# Side chains at a minibinder interface

The target is a helix-turn-helix type 11 domain-containing protein from Enterococcus.

Target sequence: MEVKVNELSEKQLDELAKKIVVSIRKDREQEKKLFKKRAFHNAKLLMTNYHKLKAHSNAVEEHVEEVQGTFWEHKWLNLDVLMQNKAKSVKLMKHVDICLKAYEEMCKSSTKPEDLRKWRIINKRYIEAPFLSEDKLAEQLHVDRSTVNRNCKEALADLSVILFGIDMMNDW

Starting binder: SIHFTKIQVEVILSNFLFQFFMYGAEPPEEMEKLMKEIKDNFDKLTQEEIIDLLDKILDIFKKFFFNQ

The two are predicted to dock like this:
Amino acid sequence: MEVKVNELSEKQLDELAKKIVVSIRKDREQEKKLFKKRAFHNAKLLMTNYHKLKAHSNAVEEHVEEVQGTFWEHKWLNLDVLMQNKAKSVKLMKHVDICLKAYEEMCKSSTKPEDLRKWRIINKRYIEAPFLSEDKLAEQLHVDRSTVNRNCKEALADLSVILFGIDMMNDW
Amino acid sequence: SIHFTKIQVEVILSNFLFQFFMYGAEPPEEMEKLMKEIKDNFDKLTQEEIIDLLDKILDIFKKFFFNQ
Repeated sequence: MEVKVNELSEKQLDELAKKIVVSIRKDREQEKKLFKKRAFHNAKLLMTNYHKLKAHSNAVEEHVEEVQGTFWEHKWLNLDVLMQNKAKSVKLMKHVDICLKAYEEMCKSSTKPEDLRKWRIINKRYIEAPFLSEDKLAEQLHVDRSTVNRNCKEALADLSVILFGIDMMNDW
Repeated sequence: SIHFTKIQVEVILSNFLFQFFMYGAEPPEEMEKLMKEIKDNFDKLTQEEIIDLLDKILDIFKKFFFNQ
């Protein structure tokens, strides 16, 4: 597709945005279910290890090796390979931080109070020390632990879409 | 109608780079220059200019991954 901005209709611009999402995801119906499972797993792995990966990416030093690893084998992240390669960790965490900033802004601008709670849970569990347990978050947010658990899973699912591009065009 | 905020553009560009990263490839120099132009000049660019730059980036992406 060759596109000239000054000649585009709104319909053509909408098709461009959809093509960006489709080009990133390459969705098929059955592959969609597997992709969601992998994306959720990868998002959970990244967030559970956020502090460790962030510290690793920020470490002063050290010789940056281009280690050709299989950190992305069949669309599953390999944390061990990432922890052995600062350059890959830096690139990954730059992407993660951009996506987290977007998620925070989306949650804070939402009219649904549950969205702000989802951000607060992700931030307090994984990003901002001291890291809180689900029990402590339930106490602070005045909700059941089961609600914190559900909101955390929903937030990780939301982040998996933003991180891996499955549905990033929903807000266009 | 499509309107791109700064954070939305940053996420889009980051996702393109992440695709190259996931497959162990480097983005072409032309693509990196276009991405830098958007990031450095976002506040000065009109929406039409941003869309044009994103379309050029998408064309390069498609040529690299789909031989288009």

All structures here are computed, and the effect of each change is inferred from how a prediction rates the interface, not from measurement.

## Helix 1 along the target's helices

The first mutant is I7->Y/F18->W, both in binder helix 1. In the starting design, our baseline, I7 lies against target K101, A102 and E105, and F18 against target L92, H95 and F164. Predicted affinity falls. Y7 loses target A102, W18 adds target F71, and the binder shifts. The larger rings may crowd the interface, though neither is tested alone here.

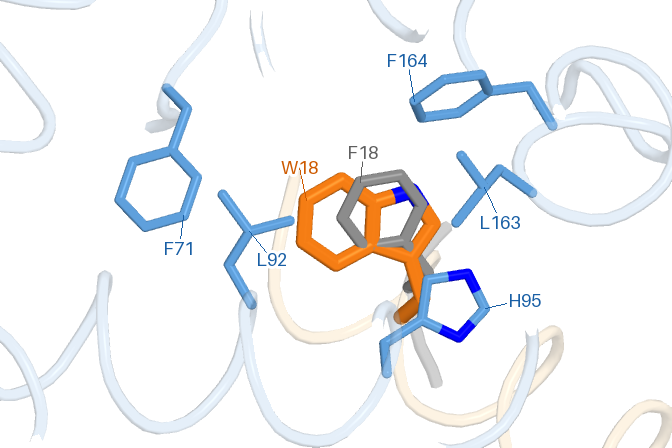
F18->W beside target F71, L92, H95 and F164, with the old side chain gray, the new one orange and target residues blue. These views use one predicted model apiece and draw its polar contacts as dashes; the discussion ignores those that don't recur across predictions.

In V11->A/S14->D, the valine rests on target M168, while the serine hydrogen-bonds to target H95 and touches I98. The pair is predicted to diminish binding sharply, and no reliable bound arrangement emerges. Lost nonpolar surface or a charge beside the target's isoleucine could be responsible.

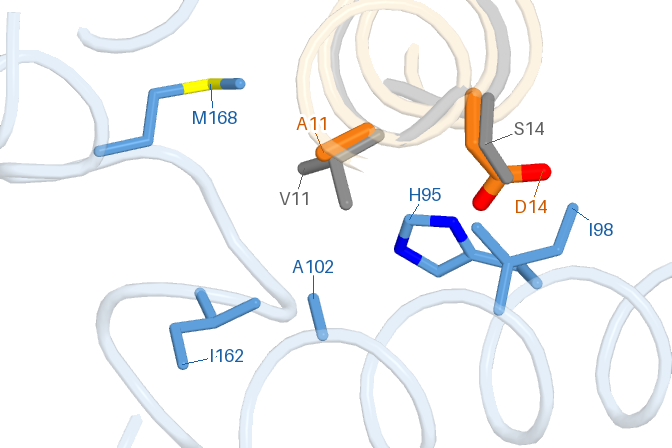
V11->A/S14->D laid onto the baseline pose, near target H95, I98 and M168.

Next comes E10->R/N15->G/K62->I. E10 grazes target I98, N15 hydrogen-bonds to the backbone of target I162, and K62 in helix 3 has no steady partner. Predicted affinity falls steeply, leaving the binder's placement uncertain. Glycine is a plausible cause, since it removes the hydrogen-bonding side chain and destabilizes helices.

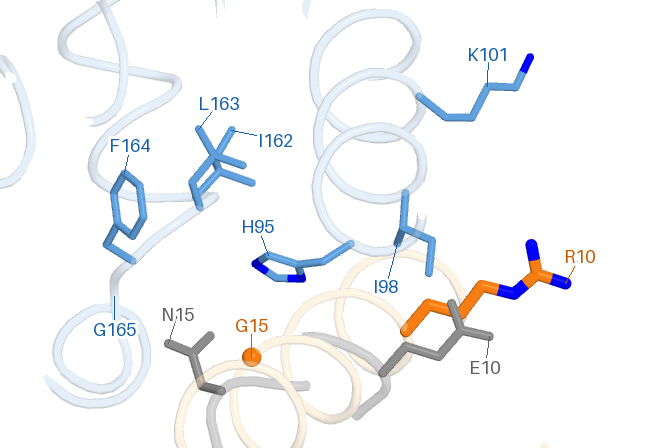
N15->G and E10->R near target I98, K101 and I162.

## Helix 3 and the flanks of helix 1

E10->P/I51->S replaces that same glutamate beside target I98 and a helix 3 residue with no consistent target contact. Predicted affinity holds about level. P10 still brushes the isoleucine and S51 stays free. As the pose shifts, binder N15 gains target I166 and binder I7 loses target K101. Neither replaced side chain seems essential here.

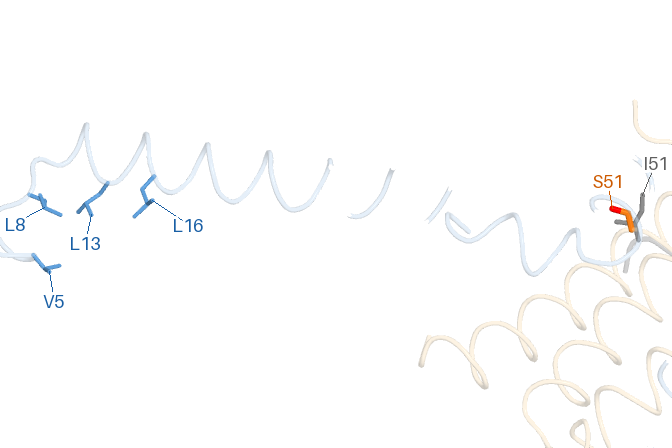
I51->S with target V5, L8, L13 and L16.

E49->D shortens a helix 3 side chain that has no regular partner on the target. Predicted binding is essentially unchanged. The pose moves, but D49 also stays clear of the target and keeps the same charge, which probably explains the indifference.

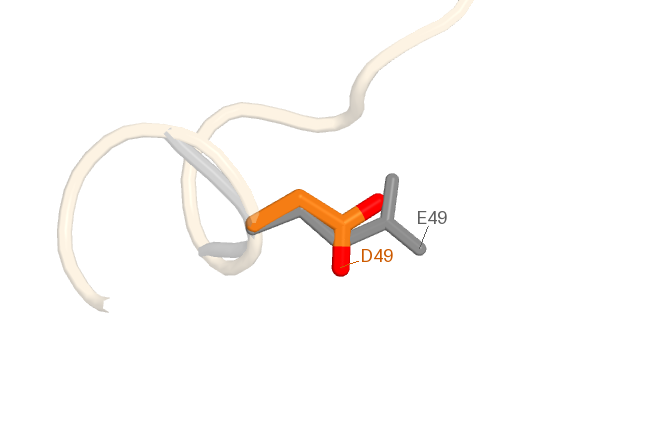
E49->D with the old binder laid onto the new pose and no target residue close enough to draw.

F16->A removes a helix 1 ring that makes no lasting target contact. Again, predicted affinity stays about the same. The binder shifts and A16 finds no partner, suggesting that the ring contributes little in this baseline.

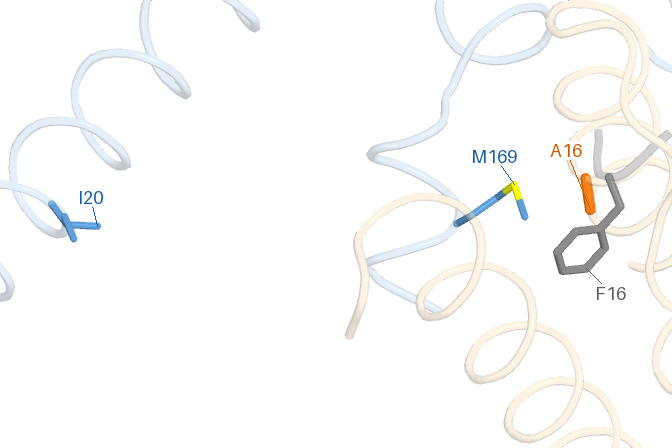
F16->A near target I20 and M169.

## Around target I162 and W172

N15->D alters only the asparagine that bonds to the backbone of target I162. It is predicted to diminish binding greatly, and the complex has no dependable pose. Aspartate is nearly the same shape but cannot donate a side-chain hydrogen bond. The likely inference is that the target's backbone carbonyl needs a donor and disfavors a negative charge.

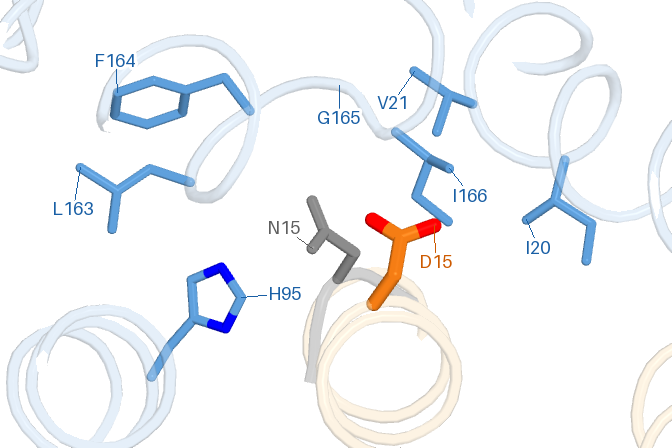
N15->D among target H95, L163, F164 and I166.

F4->M/I7->Y changes a loop residue resting on target W172 and the isoleucine against target K101, A102 and E105. Predicted affinity hardly moves. M4 lets go of the tryptophan, Y7 keeps the isoleucine's partners, and binder V11 gains target I162 in a shifted pose. Tyrosine can evidently fit at position 7, which points suspicion toward W18 in the first mutant.

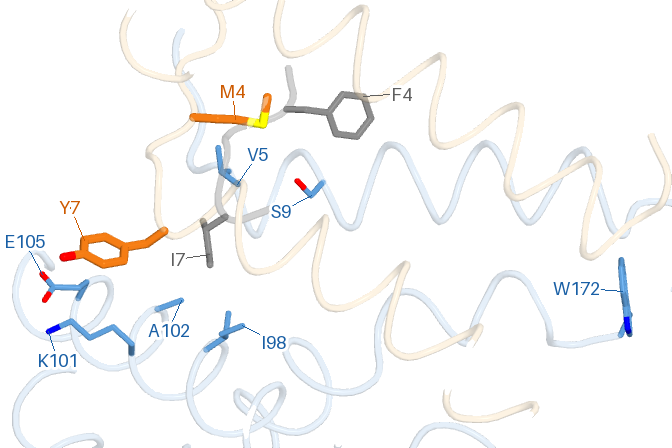
I7->Y and F4->M near target K101, A102, E105 and W172.

D55->N/L58->R lies in helix 3, where D55 has no stable contact and L58 only skims target K19. Predicted affinity rises, and this mutant becomes the baseline. In the shifted pose, R58 lies against target W172 and N55 touches it lightly. Arginine packs well on aromatic rings, and the added positive charge may suit the target's acidic C-terminus, but the two contributions cannot be separated.

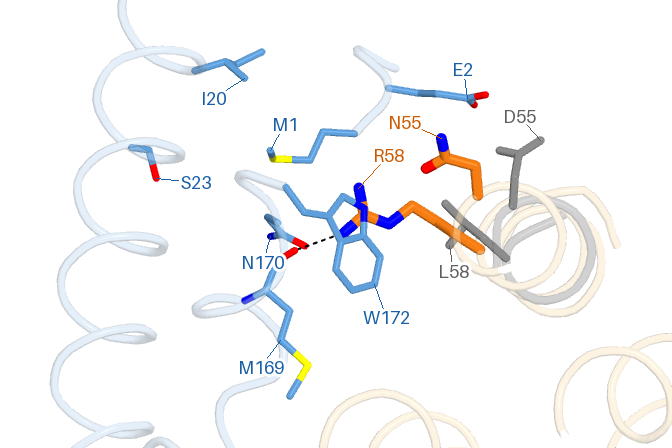
L58->R and D55->N near target M169, N170 and W172.

## The length of helix 1

I7->L/V11->I/S14->E alters one face of the helix. In this baseline, I7 meets target K101 and A102, V11 lightly contacts target I98, C99, A102 and I162, and S14 bonds to target H95 beside I98. Predicted affinity plunges, with no trustworthy pose to inspect. This is the second acid at position 14 to accompany such a loss, although the reshaped nonpolar residues may also contribute.

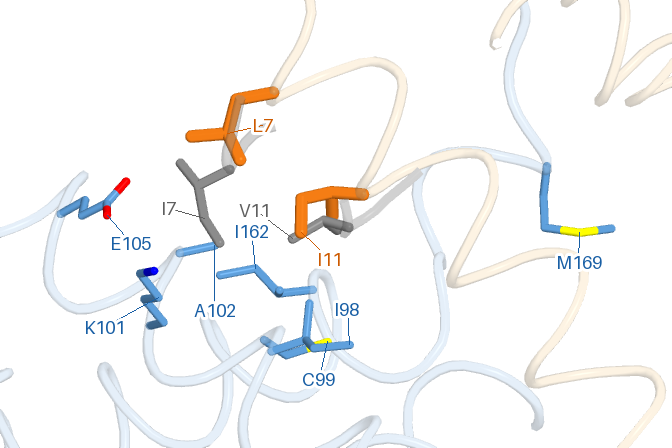
V11->I and I7->L near target I98, C99, A102 and I162.

F18->Y adds a hydroxyl to the ring lying against target L92, H95 and F164. The change is predicted to diminish binding severely. Y18 keeps those partners, but the pose shifts and binder F21 loses target F71. Together with the tryptophan mutant, this suggests that the largely nonpolar site tolerates extra bulk or polarity poorly.

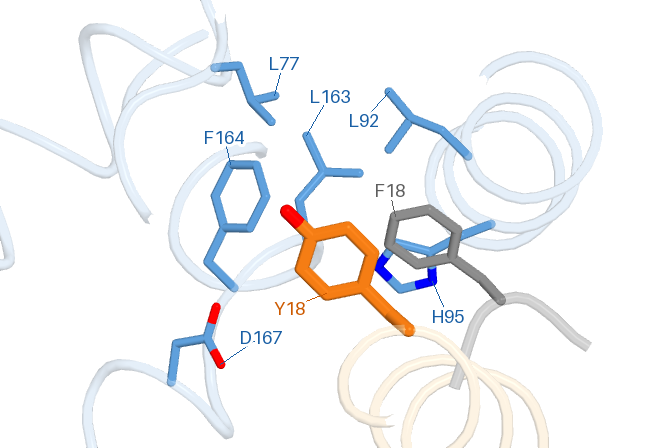
F18->Y beside target L92, H95 and F164.

N15->P again replaces the residue bonded to the backbone of target I162. Predicted affinity drops a long way, and the binder finds no convincing position. Like glycine and aspartate, proline lacks a side-chain donor, and it probably distorts the helix as well.

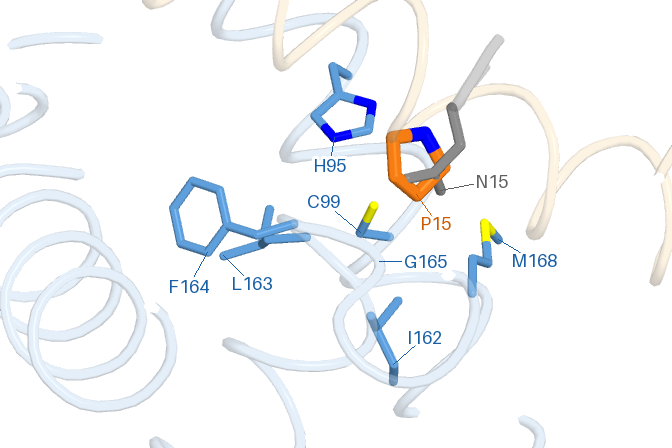
N15->P near target I162, F164 and M168.

F21->L replaces the ring nestled among target F71, K88, K91 and L92. This single change is predicted to boost binding greatly and gives the new baseline. L21 keeps the same partners, while binder F18 gains target W72, binder Q19 gains target M168, and binder I51 gains target W172. The smaller side chain may let the whole binder seat more closely.

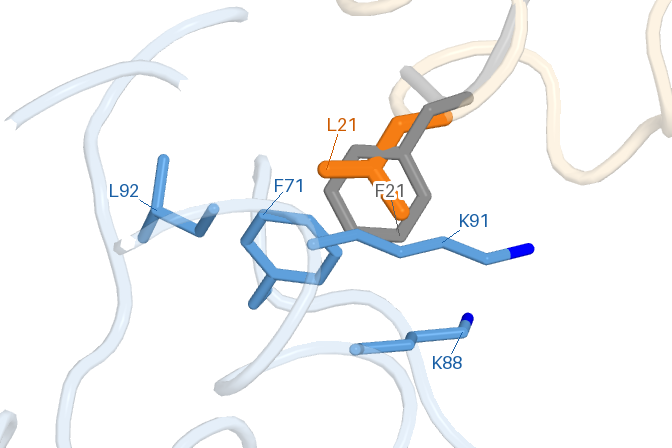
F21->L among target F71, K88, K91 and L92.

In S14->H/E26->P, the serine bonds to target H95 and touches I98, while the loop glutamate forms a salt bridge with target K91. Predicted affinity falls heavily. H14 retains the hydrogen bond, but P26 loses the salt bridge. The pose shifts, separating binder I7 from target K101 and A102 and binder L21 from target F71, despite new contacts elsewhere. Either added bulk or the missing charge pair could explain this.

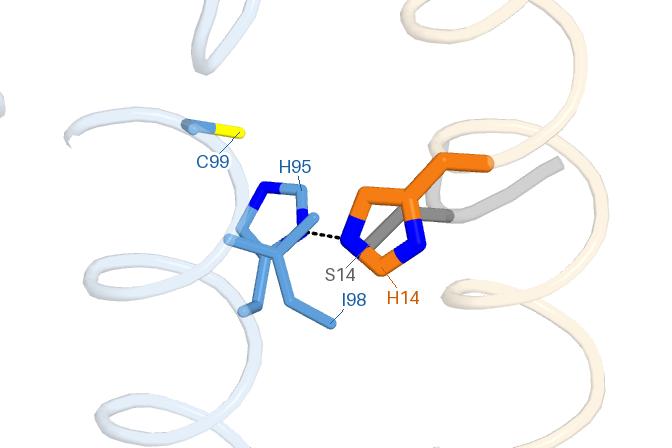
S14->H beside target H95, I98 and C99.

## The target's loops and the adjoining helix face

F4->M/F16->Y/M22->Q changes residues that now rest on target W172, M168 and W72, respectively. The combination is predicted to diminish binding. Q22 stays on its tryptophan, but M4 and Y16 have no steady partners, and binder I51, L54 and N55 all lose target W172. A looser hold on the target's tail is a possible cause, though no one change is isolated.

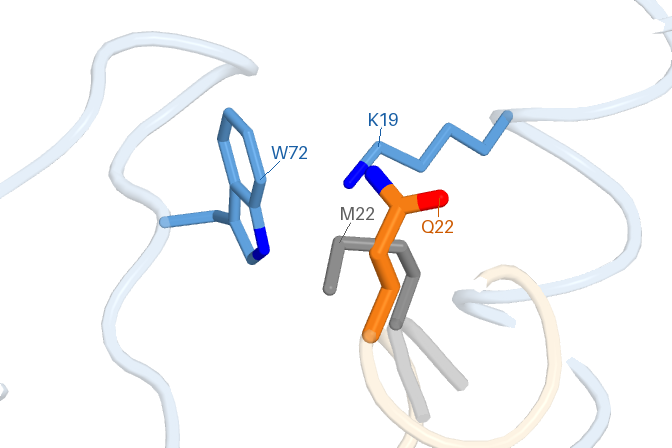
M22->Q near target K19 and W72, with the old binder laid onto the new pose.

Now consider F16->Y/F18->L/E32->K. F16 touches target M168, F18 contacts target W72, L92, H95 and F164, and E32 in helix 2 has no regular partner. Predicted affinity rises, and all three changes enter the baseline. Y16 packs against target M168 and W172, hydrogen-bonding to the former's backbone and to the latter. L18 keeps only target H95 and F164, and K32 remains free. The hydroxyl may help secure the tail, but Y16 made no such bonds in the previous mutant, so its value seems to depend on the accompanying changes.

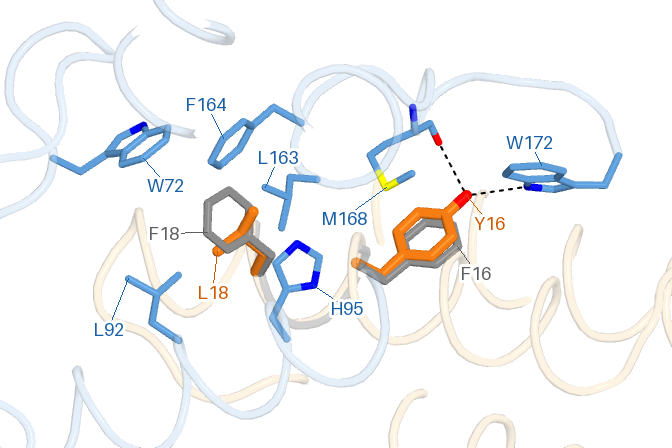
F18->L and F16->Y near target H95, F164, M168 and W172.

F61->W enlarges a helix 3 ring packed against target M168 and M169. Predicted affinity falls. W61 merely grazes target I166, D167 and N170, while binder Y16 loses its packing on target W172 and binder R58 its packing on target D171. The indole probably fits the methionines less well and disturbs the surrounding loop.

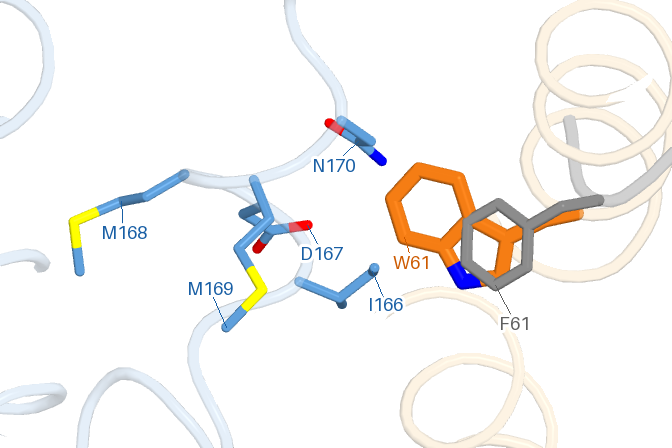
F61->W beside the target loop from I166 to N170.

In I7->V/Q19->A/D59->S, I7 spans target K101, A102 and E105, Q19 rests on target M168, and D59 has no consistent contact. A large fall in predicted affinity follows. V7 reaches only target A102, and neither A19 nor S59 engages the target. The shifted binder gains backbone hydrogen bonds but loses packing on target C99, M168 and W172. The shorter side chains at 7 and 19 may leave too little surface to hold it in place.

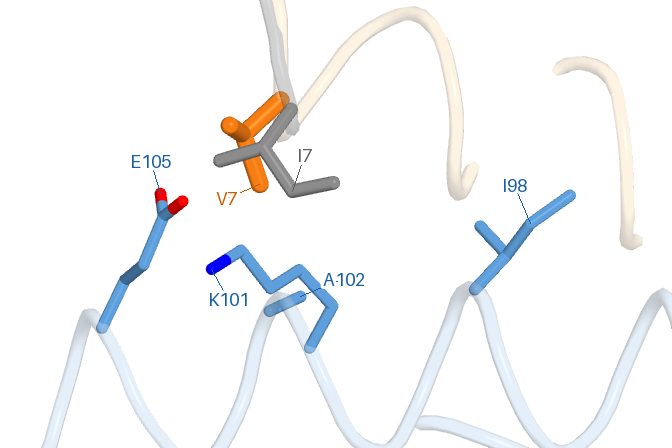
I7->V near target I98, K101, A102 and E105.

E10->I/S14->L/F61->W replaces the glutamate grazing target I98, the serine at target H95 and I98, and the ring on target M168 and M169. These changes are predicted to diminish binding drastically, and no credible pose remains. W61 alone costs less, so the helix 1 changes probably add to the loss. Position 14 is the stronger suspect, since every mutant enlarging it fares badly, though always alongside other changes.

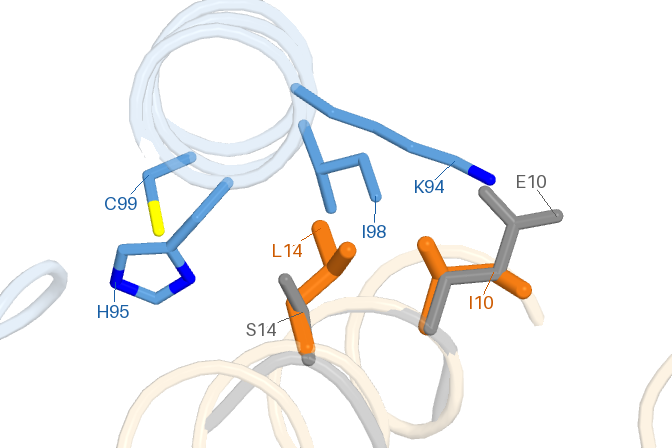
S14->L and E10->I laid onto the baseline pose, near target K94, H95 and I98.

## The interface as a whole

The best design carries F16->Y/F18->L/F21->L/E32->K/D55->N/L58->R. Its predicted affinity is far above that of the starting binder, and its interface is modelled with confidence.

Final binder: SIHFTKIQVEVILSNYLLQFLMYGAEPPEEMKKLMKEIKDNFDKLTQEEIIDLLNKIRDIFKKFFFNQ

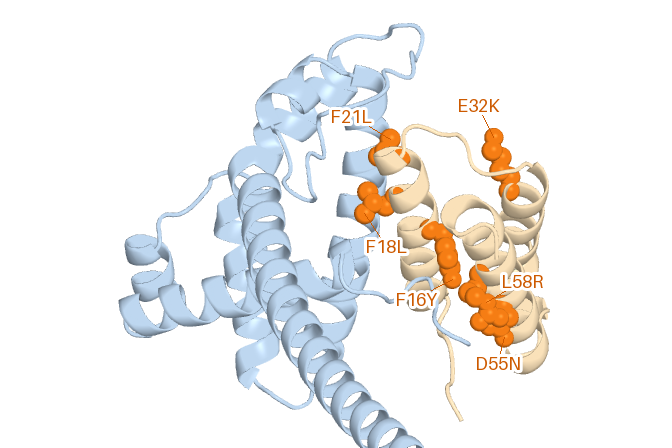
The final complex, with the target pale blue, the binder pale orange and side chains that differ from the start as orange spheres.

The predictions favor a binder whose helix 1 presents compact side chains to the target's helices. Leucine at 21, among target F71, K88, K91 and L92, is the clearest single gain, and leucine also suits 18, against target H95 and F164. Position 15 calls for asparagine's hydrogen bond to the backbone of target I162. With less direct evidence, the predictions support a small polar serine at 14 for target H95, a side chain at 7 that reaches target K101 and E105, and an acid at 26 for target K91.

The target's tail, M168 to W172, is the other main surface. Here the favored design supplies tyrosine at 16 and asparagine at 55 for packing and hydrogen bonds, arginine at 58 for a salt bridge with target D171, and phenylalanine at 61 against the methionines.

The predictions argue against replacing binder N15, putting tyrosine or probably tryptophan at 18, and putting tryptophan at 61. More tentatively, they disfavor large or acidic residues at 14 and shortening 7 and 19 together.